# Minibinder variants against a DUF4440 domain-containing protein

The target is a DUF4440 domain-containing protein from Chloroflexota.

Target sequence: MSADPNIDEIVHRHGKAIVSMDIGQIMTDLMPEAMTKLQQAAGGGAAVQIHSYELLGHTRDGEDEVYDVKYIGPQSFTVRARWRRFGSEWKIADADIIARD

Starting binder sequence: GLSEKEIFDIFDEAKPEIARWAREEFGPSDETRRAVIAFFRKLVYRNRGILAQMTADEARRALKQAISWIRSMVRLNGPANILSIVRAGLRTPS

Predicted structure:
Amino acid sequence: MSADPNIDEIVHRHGKAIVSMDIGQIMTDLMPEAMTKLQQAAGGGAAVQIHSYELLGHTRDGEDEVYDVKYIGPQSFTVRARWRRFGSEWKIADADIIARD
Amino acid sequence: GLSEKEIFDIFDEAKPEIARWAREEFGPSDETRRAVIAFFRKLVYRNRGILAQMTADEARRALKQAISWIRSMVRLNGPANILSIVRAGLRTPS
């Protein structure tokens, strides 16, 4: 099987966590390196009021599942999130902000 | 790798920093301090599988990064909003 059948569900769980500000779930989905990278990209000062999210694309890259997700709010932005399986769990191993509105 | 005991020993090392930060951000309430510590303990527990694959230094850095990230969220969203989310997270089943 080329992708775990529940990775889409996990990506949606993460998007819902962002919209609901479920910080525990957001942090659980992120590897420390990805967390650092997103914190730096946010500039430390960007307010985050995300109303919804939209999955724009999904590409398999070796063992990784790469999703482009648009987060829609006062200042929308798109994250390219690289999901990788660690044991029985999927986590975001790397992330980049690839577009800002 | 790290045993579960080693993971929670590392968490115990960080508790004073978490407590100091909680007092700074949310005020001196013992109930608030305990809630913030419990939130991070729950986070460590949920992530024990991945933490077990780290060295002790990597796990310490991961925990410091988690603290730093929450501090950034407080700056962005305000302490009352984040404390509300912390408390809501403790009420949900693990």

All structures and binding effects described here are computed predictions, and none is an experimental measurement.

## Binder helix 2 and the area around target M21

The first mutant combines F to S at position 39, in binder helix 2, with L to Y at position 76, in helix 3. In the starting design, which is the initial reference, F39 rests against target I23 and G24, and L76 against target G44. The mutant ranks far worse and is dropped. It cannot be placed on the target with confidence, so its contacts are unknown. Losing a large hydrophobic side chain or crowding a target loop could each be responsible, and the two substitutions cannot be judged separately.

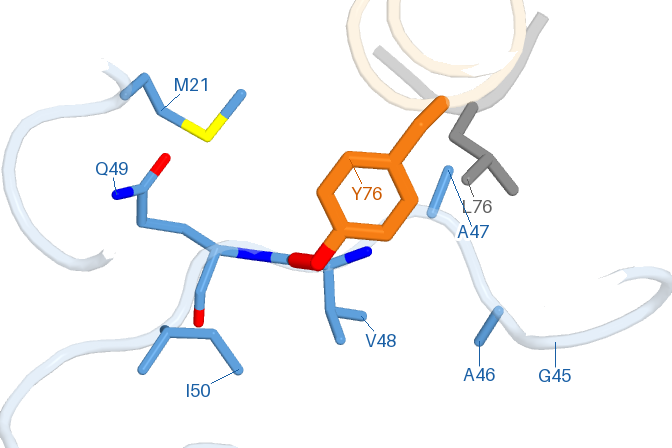
L to Y at binder position 76, with the old side chain in gray, the new one in orange, and target residues, including M21 and G45 through I50, in blue. Only one of the repeated predictions is pictured each time, with dashes for its possible hydrogen bonds; the text follows the consensus of the predictions, so the two can differ.

Next comes N to R at position 81, in helix 4, where the asparagine has no consistent contact with the target. This mutant ranks better and becomes the reference, so R81 is carried forward. The arginine lies against target M21, while binder W69 loses touch with target L30. The long aliphatic stem of arginine probably covers a methionine that asparagine is too short to reach.

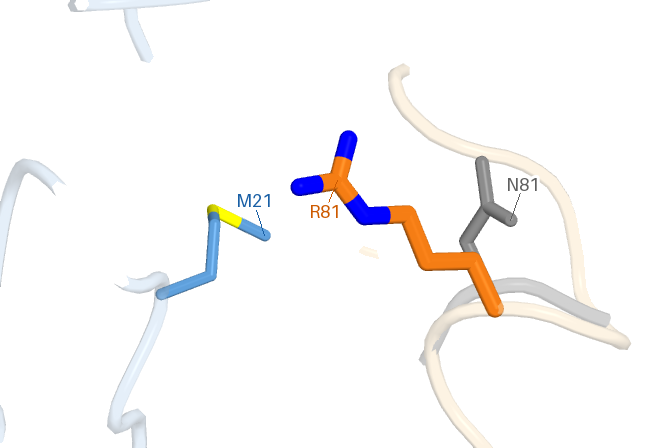
N to R at binder position 81, beside target M21.

I to R at position 50 changes a helix 2 residue that nestles among target M31, F86 and K91. The result ranks far worse, and I50 stays. R50 forms a hydrogen bond to the backbone of target L30 but brings its positive charge close to target K91. Helix 3 contacts also change: binder A62 leaves target P32, and binder Q65 picks up P32 while losing its packing with target T36 and its hydrogen bond to target Q39. Charge repulsion and the loss of a hydrophobic fit likely outweigh the new bond.

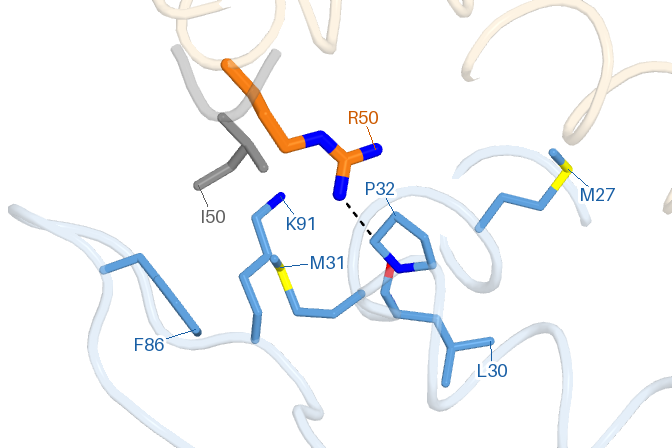
I to R at binder position 50, with target L30, M31, F86 and K91.

F to M at position 39 replaces a ring that, in the current reference, only grazes target I23 and G24. The mutant ranks worse, so the phenylalanine is retained. M39 makes no lasting contact with the target. Since the ring's own contact is so light, it may also matter for supporting the binder's helices, a job that flexible methionine could do less well.

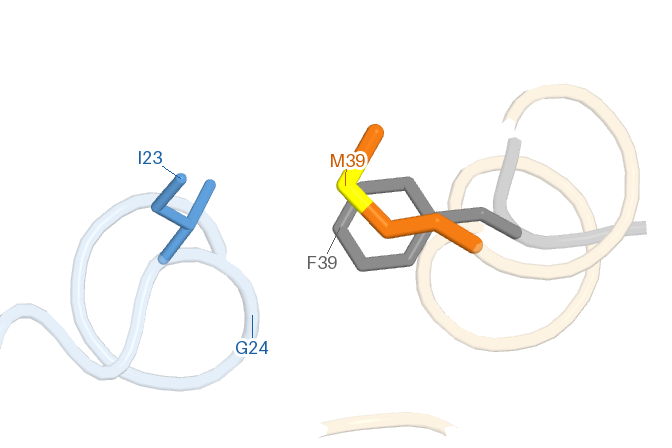
F to M at binder position 39, near target I23 and G24.

## Binder helix 3 against target M35 and Q39

S to H at position 68 alters a helix 3 residue that hydrogen bonds to target Q39 through both its backbone and its side chain. Histidine ranks worse and is not kept. H68 still bonds to Q39, but the backbone bond is gone, as are the bond from binder S72 to Q39 and the contact of binder M73 with target M21. The bulkier ring plausibly disturbs the close approach of this helix to the glutamine.

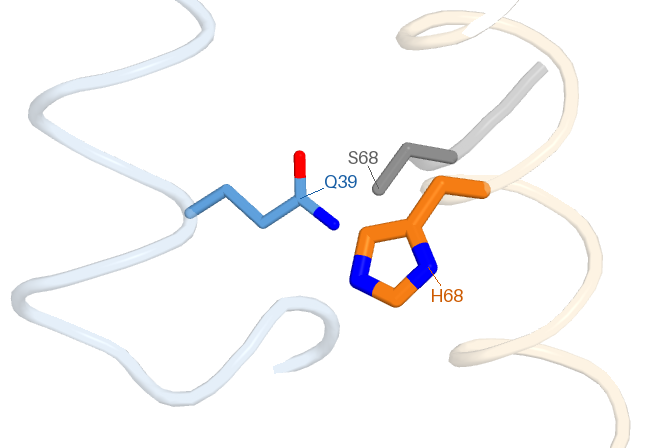
S to H at binder position 68, with target Q39.

One residue along, the substitution is W to F at position 69. The tryptophan sits on a largely hydrophobic surface formed by target I26, M27, M35 and Q39. Ranking far better, this mutant takes over as the reference. F69 keeps those partners and adds target L30; elsewhere, binder S72 settles against target Q39 and binder L76 loses contact with target G45. The smaller ring seems to fit this surface more comfortably while still covering it.

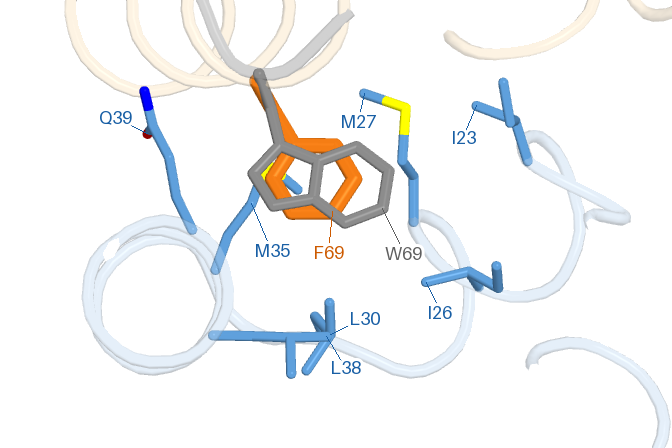
W to F at binder position 69, among target I26, M27, L30, M35 and Q39.

F to L at position 69 then exchanges that ring, which touches target I26, M27, L30, M35 and Q39, for a branched aliphatic side chain. The mutant ranks far worse, leaving F69 in place. Leucine reaches only M35 and Q39, and binder M73 parts from target M21. Hydrophobicity alone appears insufficient here, as leucine lacks the reach and broad face needed to span the site.

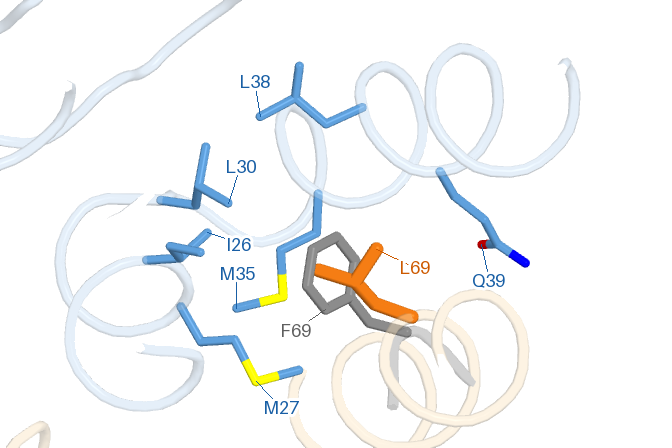
F to L at binder position 69, with target I26, M27, L30, M35 and Q39.

A helical turn earlier, Q to I at position 65 replaces a glutamine that lies against target P32. This ranks better, and I65 joins the reference. The isoleucine touches both P32 and target M35, and binder L76 regains target G45. Proline and methionine offer a nonpolar surface, which probably suits a branched hydrocarbon more than a polar amide.

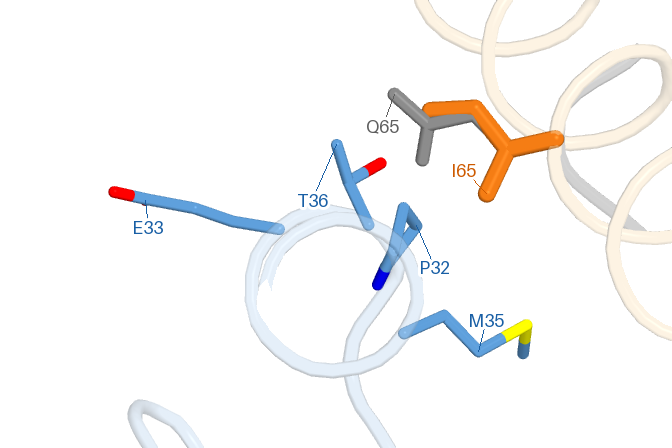
Q to I at binder position 65, beside target P32, M35 and T36.

F to Y at position 69 adds a hydroxyl to the ring, which in this reference contacts target M27, L30 and M35. The ranking is essentially unchanged, and the reference keeps F69. Tyrosine meets the same target residues, suggesting that the six-membered ring is what counts and that the hydroxyl is accommodated without benefit.

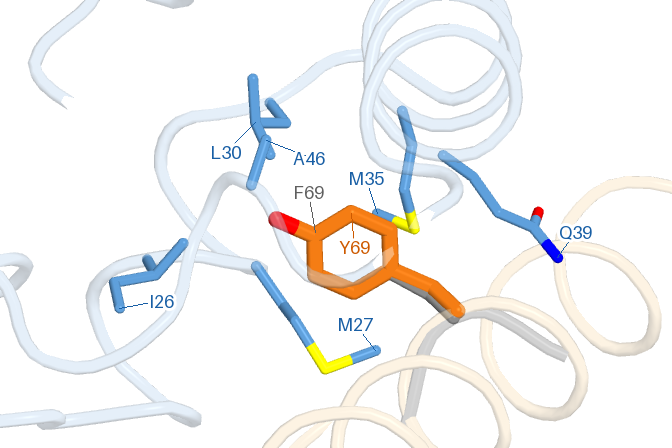
F to Y at binder position 69, with target M27, L30 and M35.

With S to G at position 68, the binder gives up a side chain that hydrogen bonds to target Q39. The mutant ranks about level with the reference, which retains serine. Glycine only brushes Q39, so the hydroxyl's bond appears dispensable. Taken with the histidine mutant, this suggests that small size matters more than hydrogen bonding at this position.

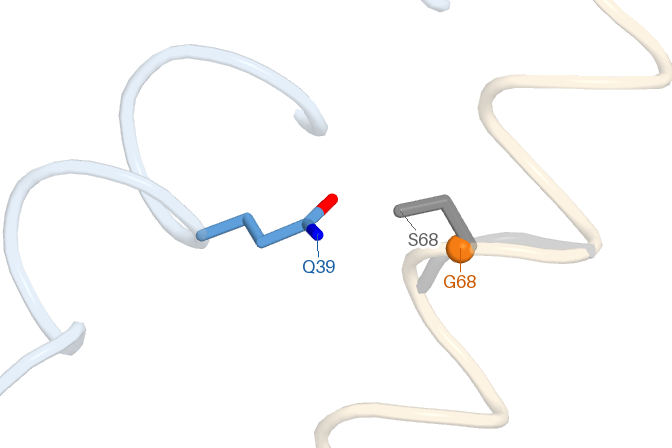
S to G at binder position 68, next to target Q39.

## The target stretch from M21 to T28

R to G at position 46 removes a helix 2 side chain that hydrogen bonds to target Q25 and lies along target Q25 and T28. It ranks about the same and is not adopted. G46 has no persistent target contact. The arginine's interactions probably contribute little overall, as is common for flexible polar groups that water can satisfy equally well.

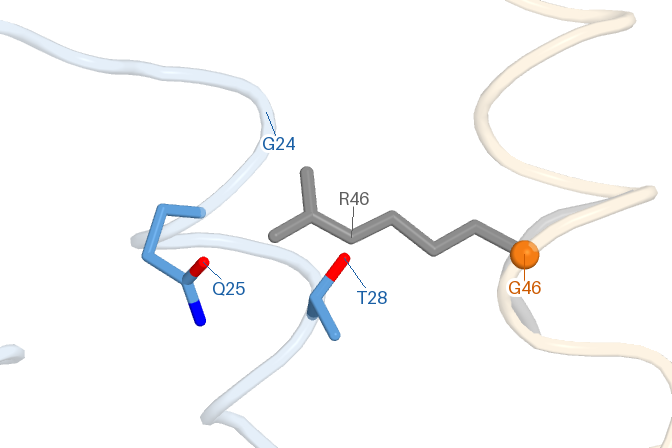
R to G at binder position 46, with target G24, Q25 and T28.

The next mutant pairs I to F at position 70, in helix 3, with I to S at position 85, in helix 4. Both isoleucines touch target I23, and I85 also touches target M21. The pair ranks better, and both substitutions enter the reference. F70 covers I23 and target M27, while S85 stays against I23 and hydrogen bonds to the backbone of M21 and I23.

The effects extend across the interface. Binder F39 gains target M27, binder A66 gains target M35, and binder L76 forms a backbone-to-backbone hydrogen bond with target V48. Meanwhile, binder R46 stops packing against target Q25, and binder N47 lets go of target T28. Wider hydrophobic coverage at position 70 or reduced bulk at position 85 could explain the gain, but neither substitution can be credited alone.

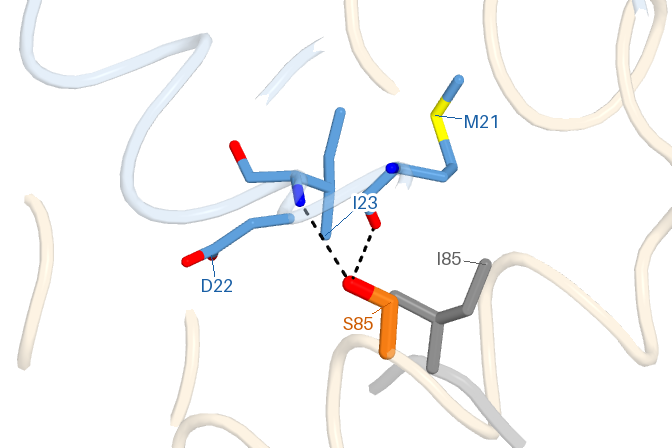
I to S at binder position 85, beside target M21, D22 and I23.

Another pair combines R to H at position 46 with F to L at position 70. R46 now touches target T28, and F70 touches target I23 and M27. This mutant ranks neither better nor worse, so the reference stands. H46 keeps T28 and adds a hydrogen bond to target E89, while L70 retains both partners of the phenylalanine. Position 70 may therefore not need an aromatic ring, although the two substitutions could be offsetting each other.

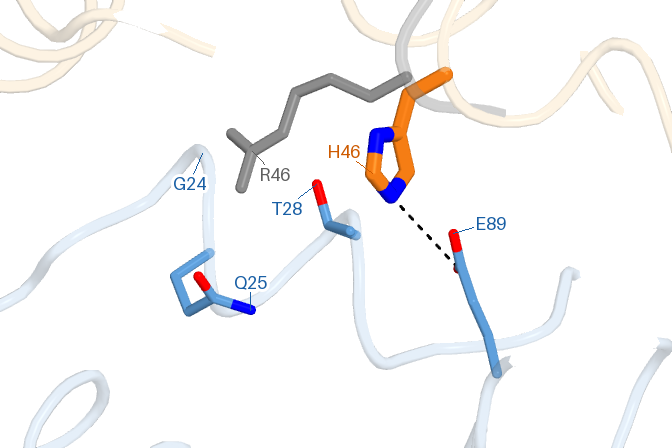
R to H at binder position 46 in the paired mutant, with target Q25, T28 and E89.

R to H at position 46 is then made alone, again replacing the arginine that rests on target T28. The ranking hardly moves, and R46 remains. Histidine contacts T28 without the bond to target E89, and the backbone bond between binder L76 and target V48 is lost. With histidine roughly neutral by itself, leucine at position 70 is probably close to neutral too.

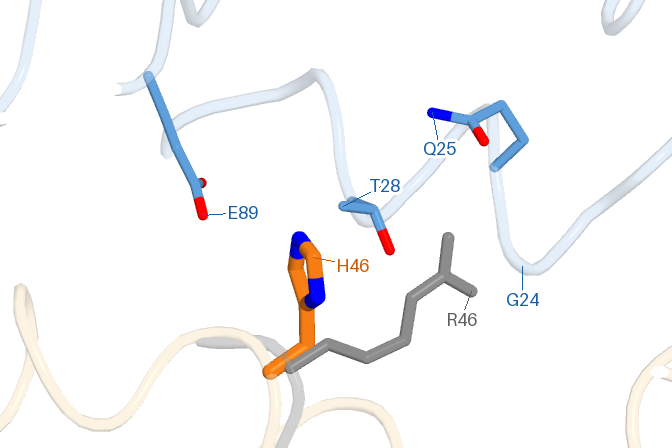
R to H at binder position 46 alone, with target Q25, T28 and E89.

## Around target P32, M27 and I23

A to I at position 62 enlarges a helix 3 residue that sits against target P32. The mutant ranks on a par with the reference and is not carried forward. I62 still touches only P32, while binder A66 loses target M35 and binder L76 loses its backbone bond to target V48. The added bulk seems to find no further surface to cover.

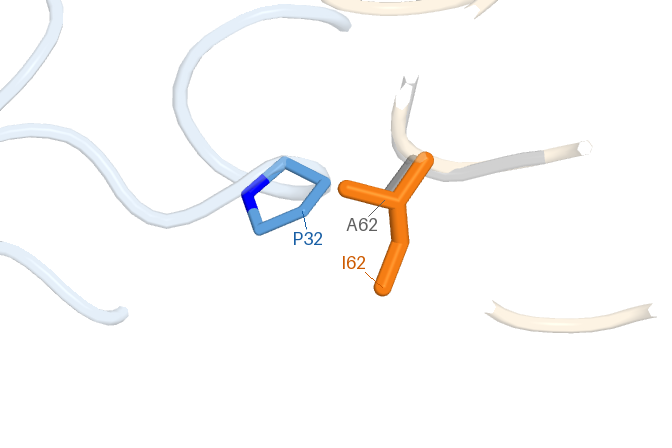
A to I at binder position 62, beside target P32.

In helix 2, L to W at position 43 replaces a leucine in contact with target M27. There is no clear change in rank, and L43 is kept. Tryptophan lies against M27 and target M35 and hydrogen bonds to the M27 backbone, and binder F69 gains target I26. The richer contacts do not explain the flat result; the cost of accommodating so large a ring may cancel them.

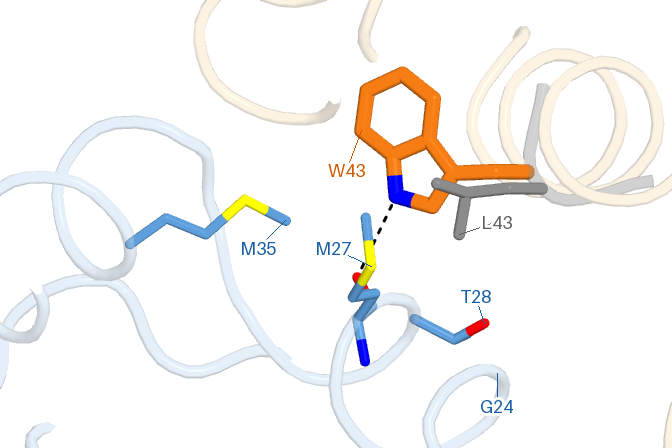
L to W at binder position 43, with target M27, T28 and M35.

I to Y at position 65 is combined with F to W at position 69. In the reference, I65 covers target P32 and M35, and F69 covers target M27, L30 and M35. The combination ranks far worse, and neither substitution is kept. Y65 touches only P32, whereas W69 adds target I23 and I26 to the phenylalanine's partners. Binder I82 gains I23, and binder L76 loses its backbone bond to target V48. Two large rings a turn apart may crowd the interface despite the wider contact. The earlier comparison at position 69 makes tryptophan a likely contributor, but the tyrosine's share is unknown.

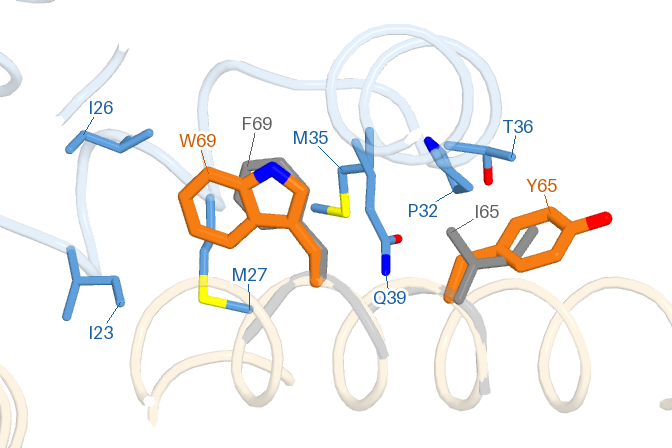
I to Y at binder position 65 and F to W at position 69, with target I23, I26, M27, P32 and M35.

S to A at position 85 takes the hydroxyl from a serine that touches target I23 and bonds to the backbone of target M21 and I23. Alanine ranks about the same, so S85 stays. A85 keeps the I23 packing without the hydrogen bonds. Binder N47 regains target T28 and binder R81 reaches target Q49, while binder M73 and I82 both leave M21. The serine's bonds thus seem unnecessary, or are compensated by these shifts, and are unlikely to be the main reason for the earlier paired gain.

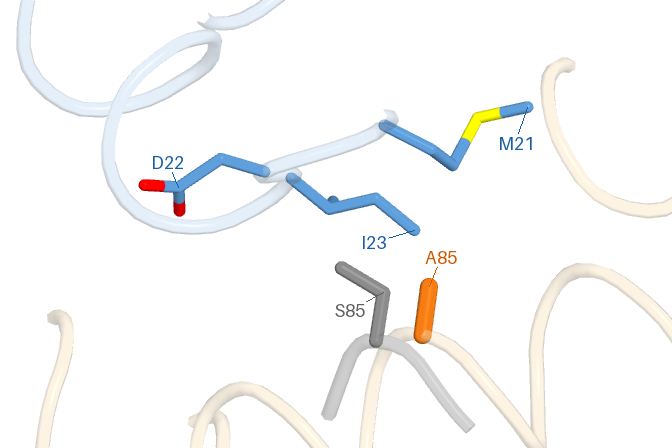
S to A at binder position 85, beside target M21, D22 and I23.

## The interface as a whole

The best design of the series carries Q to I at position 65, W to F at position 69, I to F at position 70, N to R at position 81 and I to S at position 85. It ranks far better than the starting design, and its interface is predicted with confidence.

Final binder sequence: GLSEKEIFDIFDEAKPEIARWAREEFGPSDETRRAVIAFFRKLVYRNRGILAQMTADEARRALKIAISFFRSMVRLNGPARILSSVRAGLRTPS

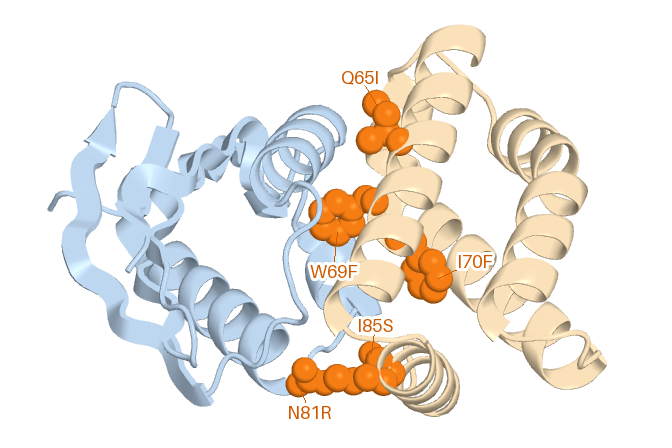
The final complex, with the target in pale blue, the binder in pale orange, and side chains that differ from the start as orange spheres.

The predictions favor a closely fitted hydrophobic face on binder helix 3, laid across target I23, M27, L30, P32 and M35. Position 69 shows the clearest preference: phenylalanine or tyrosine suits it, while leucine and tryptophan rank far worse. Position 65 favors isoleucine over glutamine. At position 70, phenylalanine and probably leucine serve against target I23 and M27.

On either side of that face, the predictions favor keeping binder F39 by target I23 and G24, and the nonpolar binder I50 against target M31, F86 and K91. In helix 4, the long arginine at position 81 is preferred to asparagine beside target M21, and a small serine or alanine fits position 85. Binder position 68 is best kept small where it approaches target Q39. Positions 43, 46 and 62 tolerate the substitutions tried but gain nothing from them.

The changes to avoid are a positive charge at binder position 50, next to target K91, loss of the ring at position 39, bulk at position 68, and tyrosine at position 65 together with tryptophan at position 69. Across these mutants, predicted binding appears to depend more on the size and shape of hydrophobic side chains than on added hydrogen bonds or extra contacts.